The target is a UBP-type domain-containing protein: MATCSHLDQVVLLEPAQPVAGCEECLRTGGRWVHLRMCQTCGQIGCCDSSPNRHASKHALEESHPILRSVEPGEHWSWCVIDEVAFELRPGA

The starting nanobody, numbered sequentially along the chain, is: QLQLVESGGGLVQAGGSMRLSCAASRNTDNFLMGWHRQAPGKQRELVAKIFDSITWYADSVKGRFTISRDNTKNTVYLQMNSLKVEDTAVYYCAAFDSDYMESYWGQGTQVTVSS

Folding the sequences together gives this model.
Amino acid sequence: MATCSHLDQVVLLEPAQPVAGCEECLRTGGRWVHLRMCQTCGQIGCCDSSPNRHASKHALEESHPILRSVEPGEHWSWCVIDEVAFELRPGA
Amino acid sequence: QLQLVESGGGLVQAGGSMRLSCAASRNTDNFLMGWHRQAPGKQRELVAKIFDSITWYADSVKGRFTISRDNTKNTVYLQMNSLKVEDTAVYYCAAFDSDYMESYWGQGTQVTVSS
């Protein structure tokens, strides 16, 4: 079982709004590959393989280390500080 | 596959400086690169992390340690200044690939700070 010391920072298990895209990329005309949600504040950013890499940058800048994939069929969370992946179960 | 090799460790007096290097076997632009350390009998702890131009530091080293990278050499550095005896540990370079949820670790380099 993965161990993460930041689980108390998780506020959102699921997006609060329908996911339209990477929020900063939509504002600036950028593009993304995959989408991630900050599980502290709900920010939707782009993955590390995307040109702008907004999700991990947000996580480090805001000290919100828990991200979740919001791609179809993906249910993984991970901590960019502790470098562990896990699944948070809203209803196991 | 990604291989990481640390170098630059050794013995240093308290108050001194040392720079660690982490050479990667290929480009690491898409990885969160970091330095961890483990003192005898203690749990491994994250010291510093770099992604693109954004850096993060543990409180215990903030203001004394600087992480940096040279992408032309696939190398990440840890500049350690004002070293204290409690900084004594094996220092590990790590890379985290959040697209595949995988971590890659070096073998470690010993840093010993003497009083």

The structures and binding effects described here, however plausible, are predictions rather than measurements.

## Variant 1: K49L and F51Y

Together, the CDR2 swaps K49L and F51Y are expected to reduce affinity, so the starting nanobody remains the working design. Its Lys49 forms a salt bridge with target Glu83 and a hydrogen bond to the backbone of target Val80, while Phe51 rests against target Asp48, Arg53, Ser56 and Lys57. Leucine can supply neither of lysine's polar links, but the variant has no reliable docked model, so the cause is uncertain.

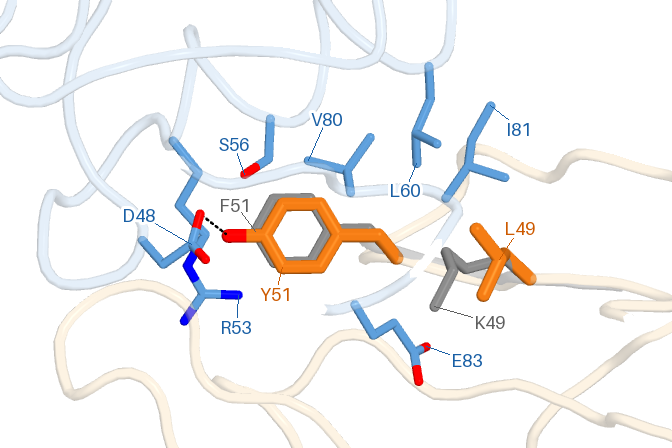
K49L and F51Y, with old side chains in gray, new ones in orange, and target residues including Arg53, Val80 and Glu83 in blue. Dashes in these pictures mark polar contacts in a single prediction; the text goes by what most predictions agree on, which may be fewer bonds.

## Variant 2: M101L

In CDR3, M101L is expected to enhance affinity greatly. Met101 lies on a hydrophobic patch formed by target Trp76, Trp78 and Ala85. Leucine keeps the last two contacts, and binder Ser103 gains a hydrogen bond to target Glu83. With fewer rotatable bonds than methionine, leucine may give up less freedom when it settles onto this patch. M101L enters the working design.

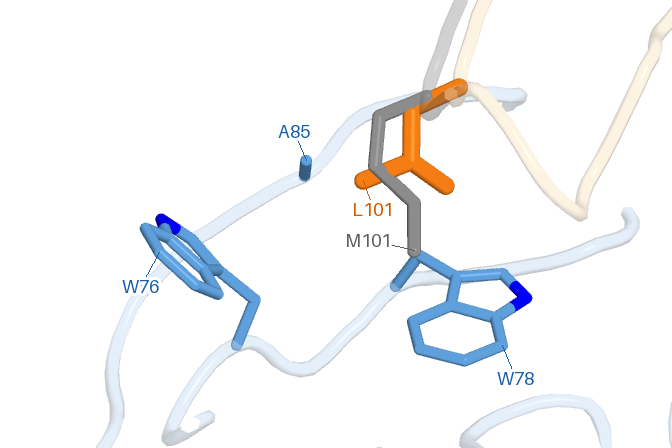
M101L beside target Trp76, Trp78 and Ala85.

## Variant 3: L32I and W56L

Combining L32I in CDR1 with W56L in CDR2 is predicted to stabilize the complex. In the working design, Leu32 touches target Ser56 and Leu60, whereas isoleucine meets target Val80. Trp56 covers target Leu60 and Ile81, and the smaller leucine retains Ile81. Compact aliphatic side chains may fit this aliphatic surface better, though neither swap can be credited alone. Both are carried forward.

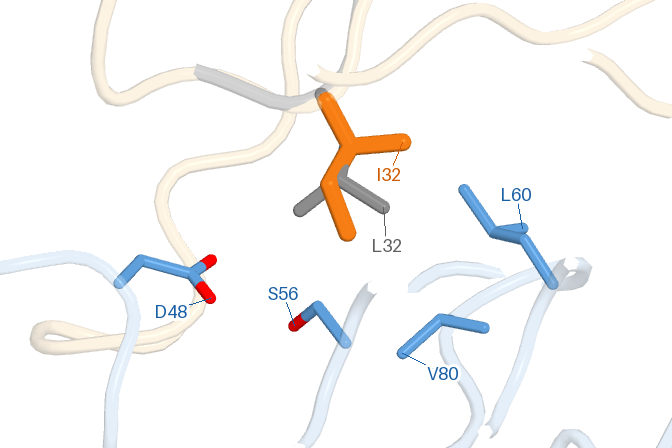
L32I among target Asp48, Ser56, Leu60 and Val80.

## Variant 4: L56W, D99S and L101F

The set L56W, D99S and L101F is predicted to be severely damaging and is not kept. Binder Asp99 pairs its charge with target Arg36 and hydrogen-bonds to both the side chain and backbone of target Ser49; serine keeps only the side-chain bond. Trp56 regains target Leu60, Phe101 meets the same patch as leucine, and binder Phe96 loses target Val80. The missing salt bridge is a plausible cause, although the two bulkier rings may contribute.

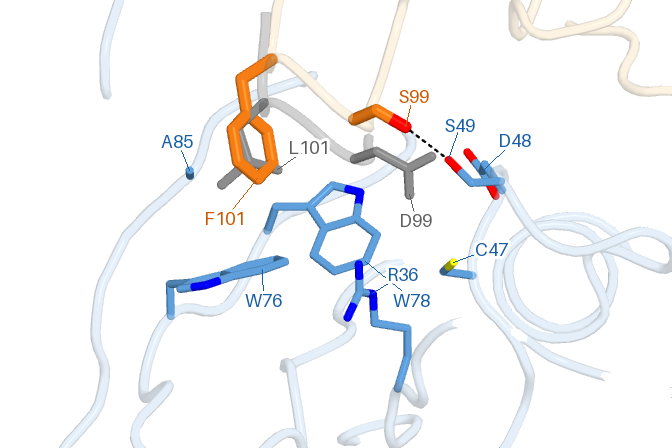
D99S and L101F with target Arg36, Ser49, Trp76, Trp78 and Ala85.

## Variant 5: I32L, L56R and F96R

A large loss of affinity is expected from I32L, L56R and F96R, leaving the working design unchanged. Arg96 makes a salt bridge with target Glu83, Arg56 hydrogen-bonds to target Ser63 and the Leu60 backbone, and Leu32 touches target Val80 and Glu83. However, position 96 loses target Val80, binder Ser103 loses its bond to Glu83, and binder Leu46 leaves target Ile81. New polar contacts may not repay the cost of stripping water from charges beside hydrophobic residues.

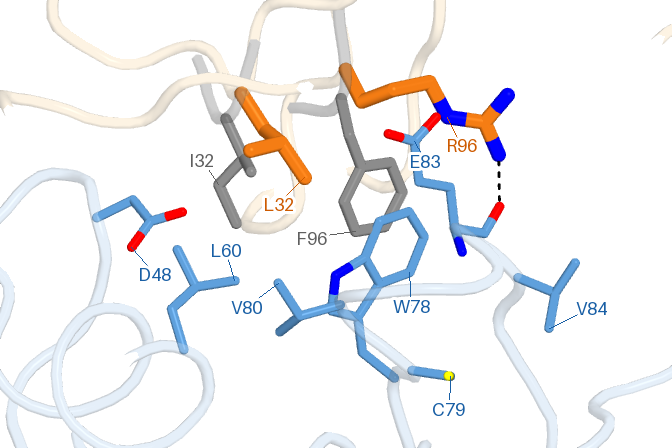
F96R and I32L near target Trp78, Val80 and Glu83.

## Variant 6: K49R, I54Q and L101V

With K49R, I54Q and L101V, the complex is predicted to be strongly destabilized, and the swaps are dropped. The variant cannot be placed reliably on the target, so only the old contacts offer clues. Arginine keeps the charge that pairs with target Glu83 but alters its geometry, glutamine puts an amide where Ile54 lay against target Lys57, Leu60 and Glu61, and valine may be too short for the target's tryptophan patch.

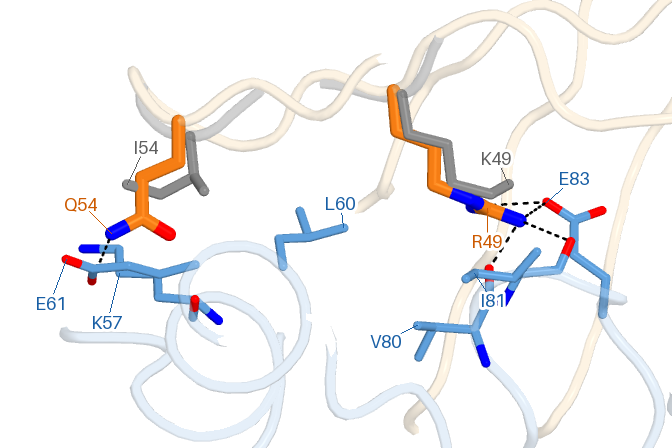
K49R and I54Q with target Lys57, Leu60, Glu61, Ile81 and Glu83.

## Variant 7: N30H, F96H and S103H

Introducing N30H, F96H and S103H is expected to reduce affinity sharply, and none is retained. In the working design, Asn30 hydrogen-bonds to target Arg53, Ser103 to target Glu83, and Phe96 sits against target Trp78, Val80 and Glu83. Histidine is more polar than phenylalanine and bulkier than the other two residues, so it could disturb any of these sites. No trustworthy bound structure emerges to show which.

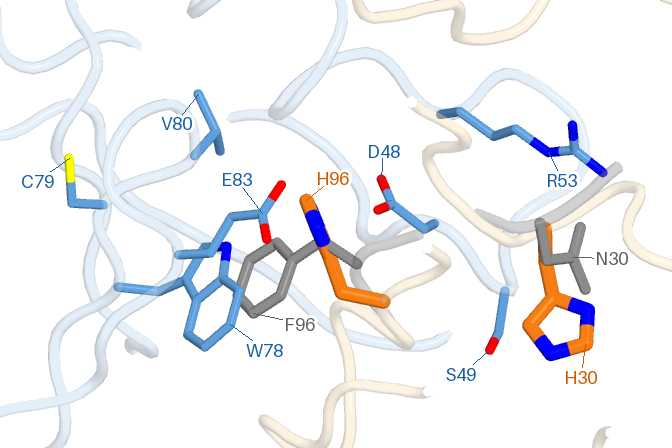
F96H and N30H alongside target Arg53, Trp78, Val80 and Glu83.

## Variant 8: I54N, S98H and S103N

I54N, S98H and S103N are jointly predicted to be very damaging, so the working design stands. Its Ser98 fits against target Trp78 while hydrogen-bonding to target Asp48, a niche that may not admit a ring. The asparagines could weaken the nonpolar contact of position 54 with the target helix and the bond from position 103 to target Glu83. These remain guesses, since the variant's binding mode is unresolved.

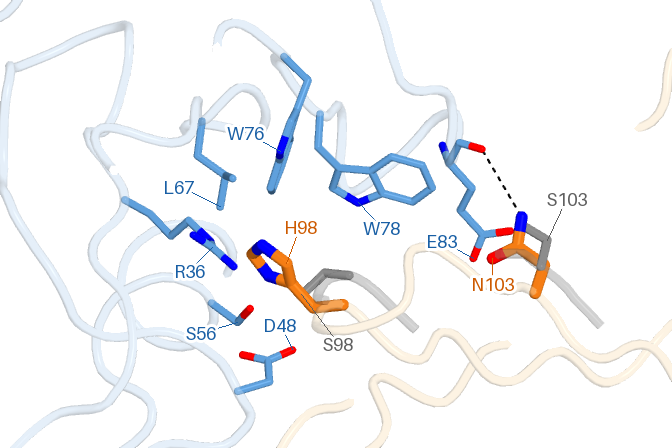
S98H and S103N near target Asp48, Trp78 and Glu83.

## Variant 9: A94N and F96K

The CDR3 pair A94N and F96K is predicted to destabilize the complex greatly and is set aside. Ala94 only grazes target Glu83, whereas Phe96 offers a broad nonpolar face to target Trp78 and Val80. There is no dependable model of the new contacts. Arginine, histidine and lysine at position 96 have each appeared in much poorer variants, suggesting that phenylalanine matters, though always alongside other swaps.

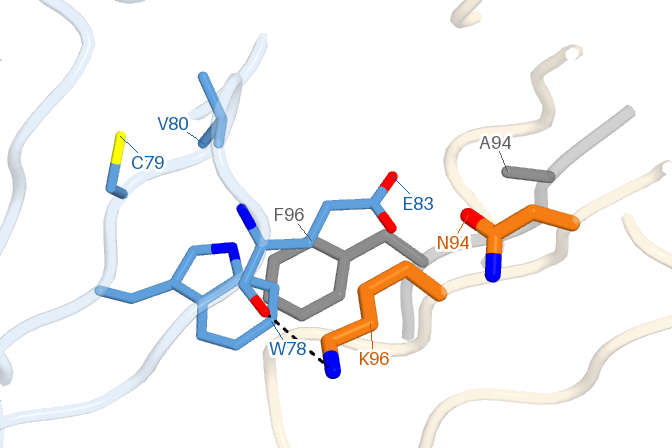
F96K and A94N with target Trp78, Cys79, Val80 and Glu83.

## Variant 10: M33G

M33G in CDR1 is predicted to be tolerated, with essentially no change in affinity. Neither methionine nor glycine makes a lasting contact with the target, which fits the neutral result even though neighboring binder Ile32 is part of the interface. The working design keeps Met33.

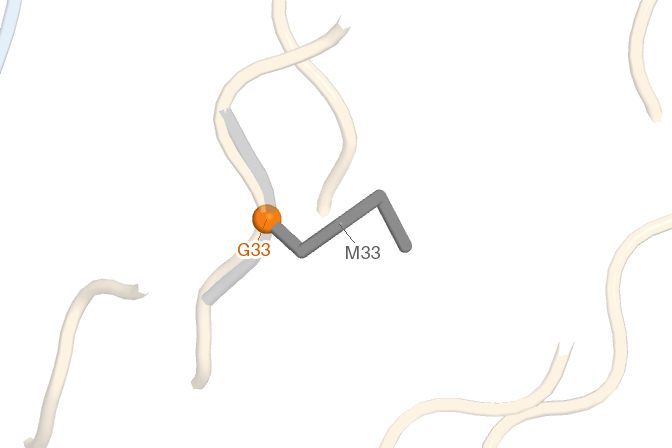
M33G, with no target residue close enough to be drawn.

## Variant 11: F51L

Affinity is expected to stay about the same with F51L, which is not adopted. Phe51 spans target Asp48, Arg53, Ser56, Lys57 and Leu60. Leucine reaches only Arg53 and Ser56, and binder Ile54 also loses target Leu60. The extra surface covered by the ring apparently adds little, so a residue with many neighbors is not necessarily indispensable.

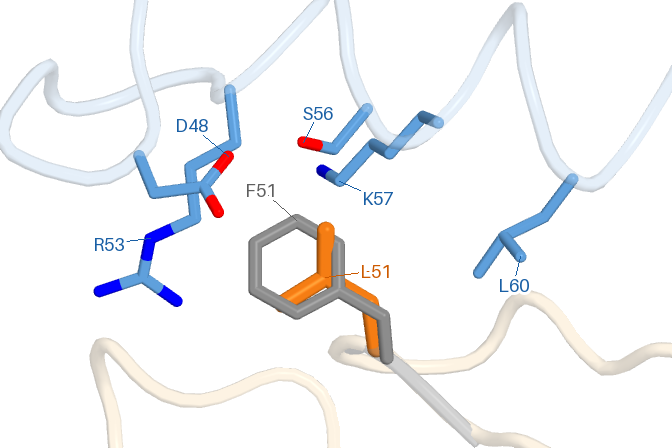
F51L against target Asp48, Arg53, Ser56, Lys57 and Leu60.

## Variant 12: F31D, M33T and I54V

The combination of F31D, M33T and I54V is predicted to be advantageous, and all three join the working design. Valine preserves isoleucine's contacts with target Lys57, Leu60 and Glu61, while positions 31 and 33 have no persistent partner before or after. Elsewhere, binder Ile32 gains target Ser56, framework His36 gains a hydrogen bond to the backbone of target Ile81, and binder Lys49 loses its bond to target Val80. A subtle reseating may explain the benefit, but no single swap can claim it.

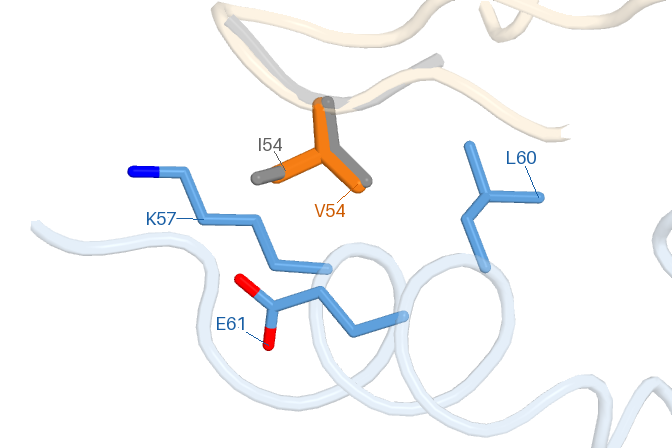
I54V beside target Lys57, Leu60 and Glu61.

## Variant 13: D29Y, I32F and A95Y

D29Y, I32F and A95Y are expected to reduce affinity substantially and are discarded. Tyr29 adds contacts with target Arg53, Phe32 extends to target Leu60, and Tyr95, like alanine, scarcely reaches target Glu83. Meanwhile, binder His36 and Lys49 lose their hydrogen bonds to the backbone of target Ile81, and binder Asp99 comes close to the like-charged target Asp48. The added bulk may push the polar contacts out of register.

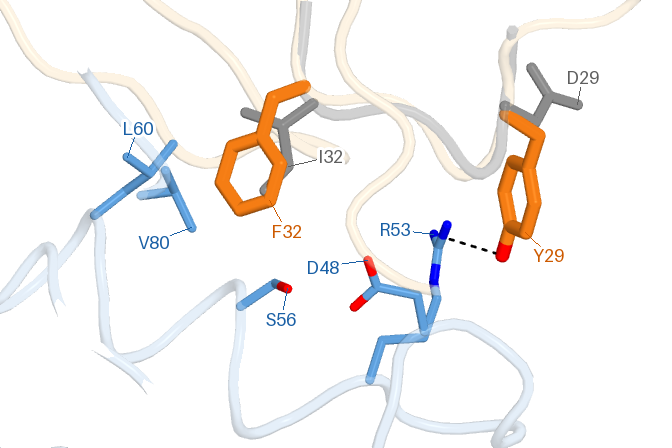
I32F and D29Y among target Asp48, Arg53, Ser56, Leu60 and Val80.

## Variant 14: D99Y

On its own, D99Y is predicted to destabilize the complex, so Asp99 stays. Tyrosine leans on target His34 but gives up the salt bridge to target Arg36 and the hydrogen bonds to target Ser49. Because the swap is isolated, it offers more direct evidence that this polar site prefers a short, negatively charged side chain to an aromatic ring.

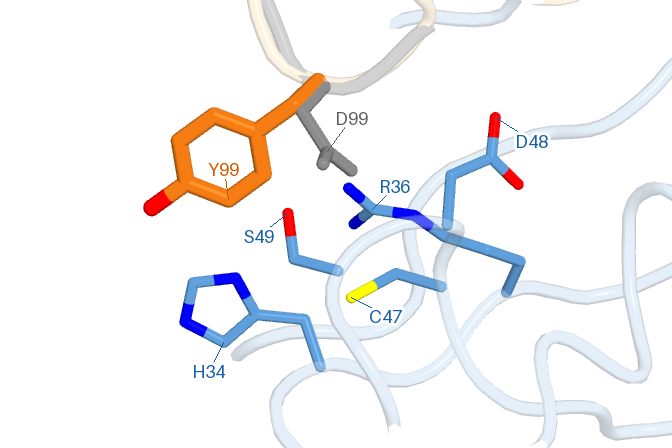
D99Y near target His34, Arg36 and Ser49.

## Variant 15: L56H

L56H is predicted to be neutral for affinity, and the working design retains leucine. Leu56 contacts target Leu60 and Ile81. Histidine trades Ile81 for target Ser63 and hydrogen-bonds to the Leu60 backbone, while binder Asp52 gains a salt bridge with target Arg53. The polar gains may roughly balance the lost hydrophobic contact.

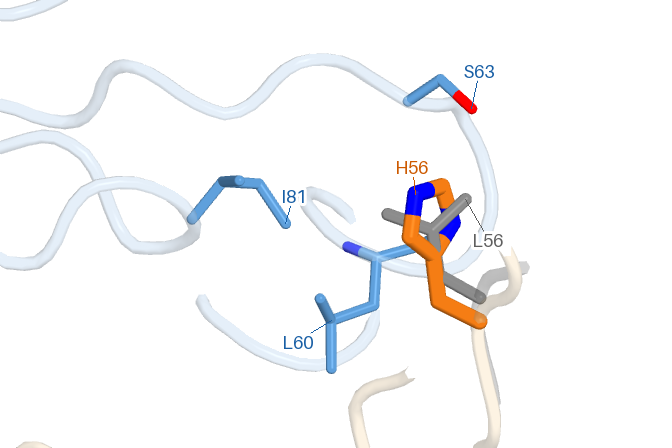
L56H with target Leu60, Ser63 and Ile81.

## Variant 16: I32T, T55F and A95N

Marked destabilization is predicted for I32T, T55F and A95N, which go no further. Ile32 nestles against target Ser56 and Val80, but the smaller, more polar threonine only brushes Val80. Phe55 finds no steady partner, and Asn95 remains at the fringe of target Glu83. Binder Lys49 and Leu56 both lose target Leu60, and binder His36 loses its hydrogen bond. Looser hydrophobic packing may outweigh the contacts gained by binder Phe51 and Asp52.

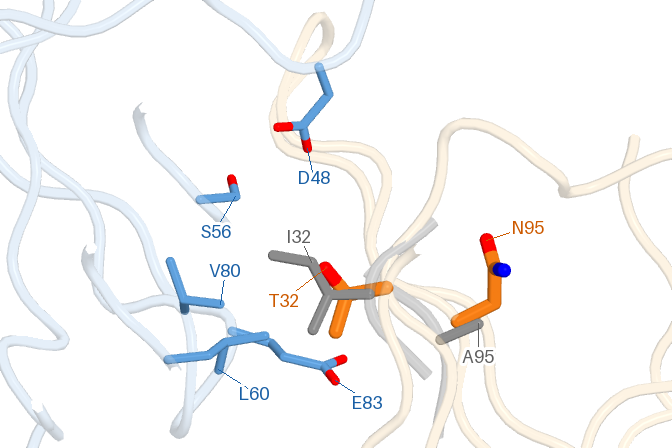
I32T and A95N near target Ser56, Leu60, Val80 and Glu83.

## Variant 17: I32H and K49I

Pairing I32H with K49I is expected to reduce affinity, and neither is kept. His32 holds on to target Val80 and adds hydrogen bonds to target Asp48 and Ser56. Ile49 still touches target Leu60 and Ile81, but cannot reproduce lysine's backbone hydrogen bond or its salt bridge with target Glu83. Binder Ser103 also loses Glu83, and binder Phe96 loses Val80. As with K49L, removing the charge is a likely but unisolated cause.

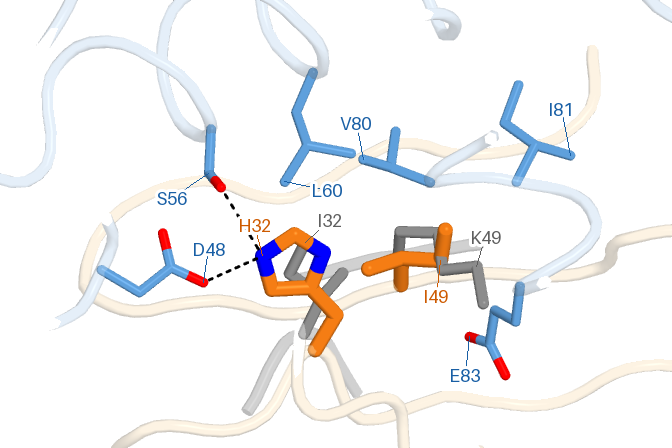
I32H and K49I with target Asp48, Ser56, Val80, Ile81 and Glu83.

## Variant 18: A94Y and S103H

A94Y with S103H is predicted to be highly damaging and is not taken up. Both original side chains are small and lie near target Glu83, with Ser103 hydrogen-bonded to it and Ala94 just within reach. Two rings might crowd this spot or distort the base of CDR3, but the modelled complex is too uncertain to tell.

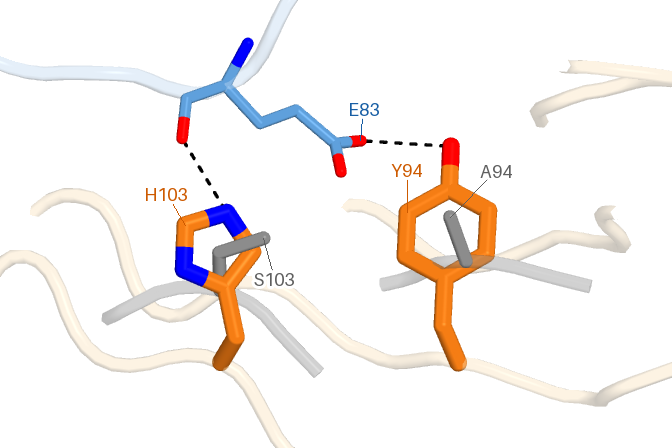
S103H and A94Y beside target Glu83.

## Variant 19: D52E

No appreciable change in affinity is expected from D52E, so Asp52 remains. The longer glutamate keeps the salt bridge with target Lys57 and adds another with target Arg53. Binder Asp99 gains contacts with target Asp48, while binder Leu101 loses target Trp76. The extra ion pair may bring little because water competes well for charged groups.

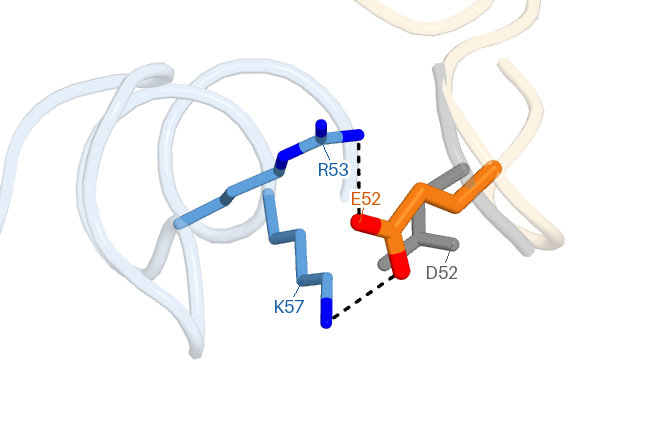
D52E with target Arg53 and Lys57.

## What the target wants from a binder

The best design overall is variant 12, which carries F31D, L32I, M33T, I54V, W56L and M101L and is predicted to bind far better than the starting nanobody. Its sequence is: QLQLVESGGGLVQAGGSMRLSCAASRNTDNDITGWHRQAPGKQRELVAKIFDSVTLYADSVKGRFTISRDNTKNTVYLQMNSLKVEDTAVYYCAAFDSDYLESYWGQGTQVTVSS

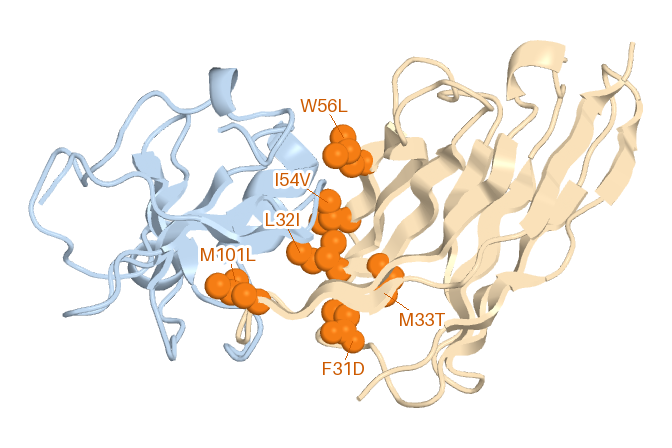
The final complex, with the target in pale blue, the binder in pale orange and side chains that differ from the start as orange spheres.

The predictions favor moderately sized nonpolar side chains on the target's hydrophobic surfaces. Binder Leu101, on target Trp76, Trp78 and Ala85, is the clearest case. Combined swaps also support Phe96 against target Trp78 and Val80, Ile32 against target Ser56 and Val80, Val54 on the helix around target Leu60, and Leu56 beside target Ile81.

Around that packing, the models favor matched charges: binder Asp99 for target Arg36, Lys49 for target Glu83, and either acidic residue at position 52 for target Lys57. The binder's small Ser98 and Ser103 supply hydrogen bonds to target Asp48 and Glu83, respectively. There is some latitude at binder positions 33, 51 and 56, where glycine, leucine and histidine, in that order, are predicted to be tolerated.

The predictions argue against removing the charge at binder position 99 and, less directly, at 49. Variants with basic or polar residues at 96, rings at 32, or larger side chains at 94, 95, 98 and 103 also fare poorly, although those swaps always come with others. Extra contacts alone do not ensure higher predicted affinity, especially when they displace existing ones.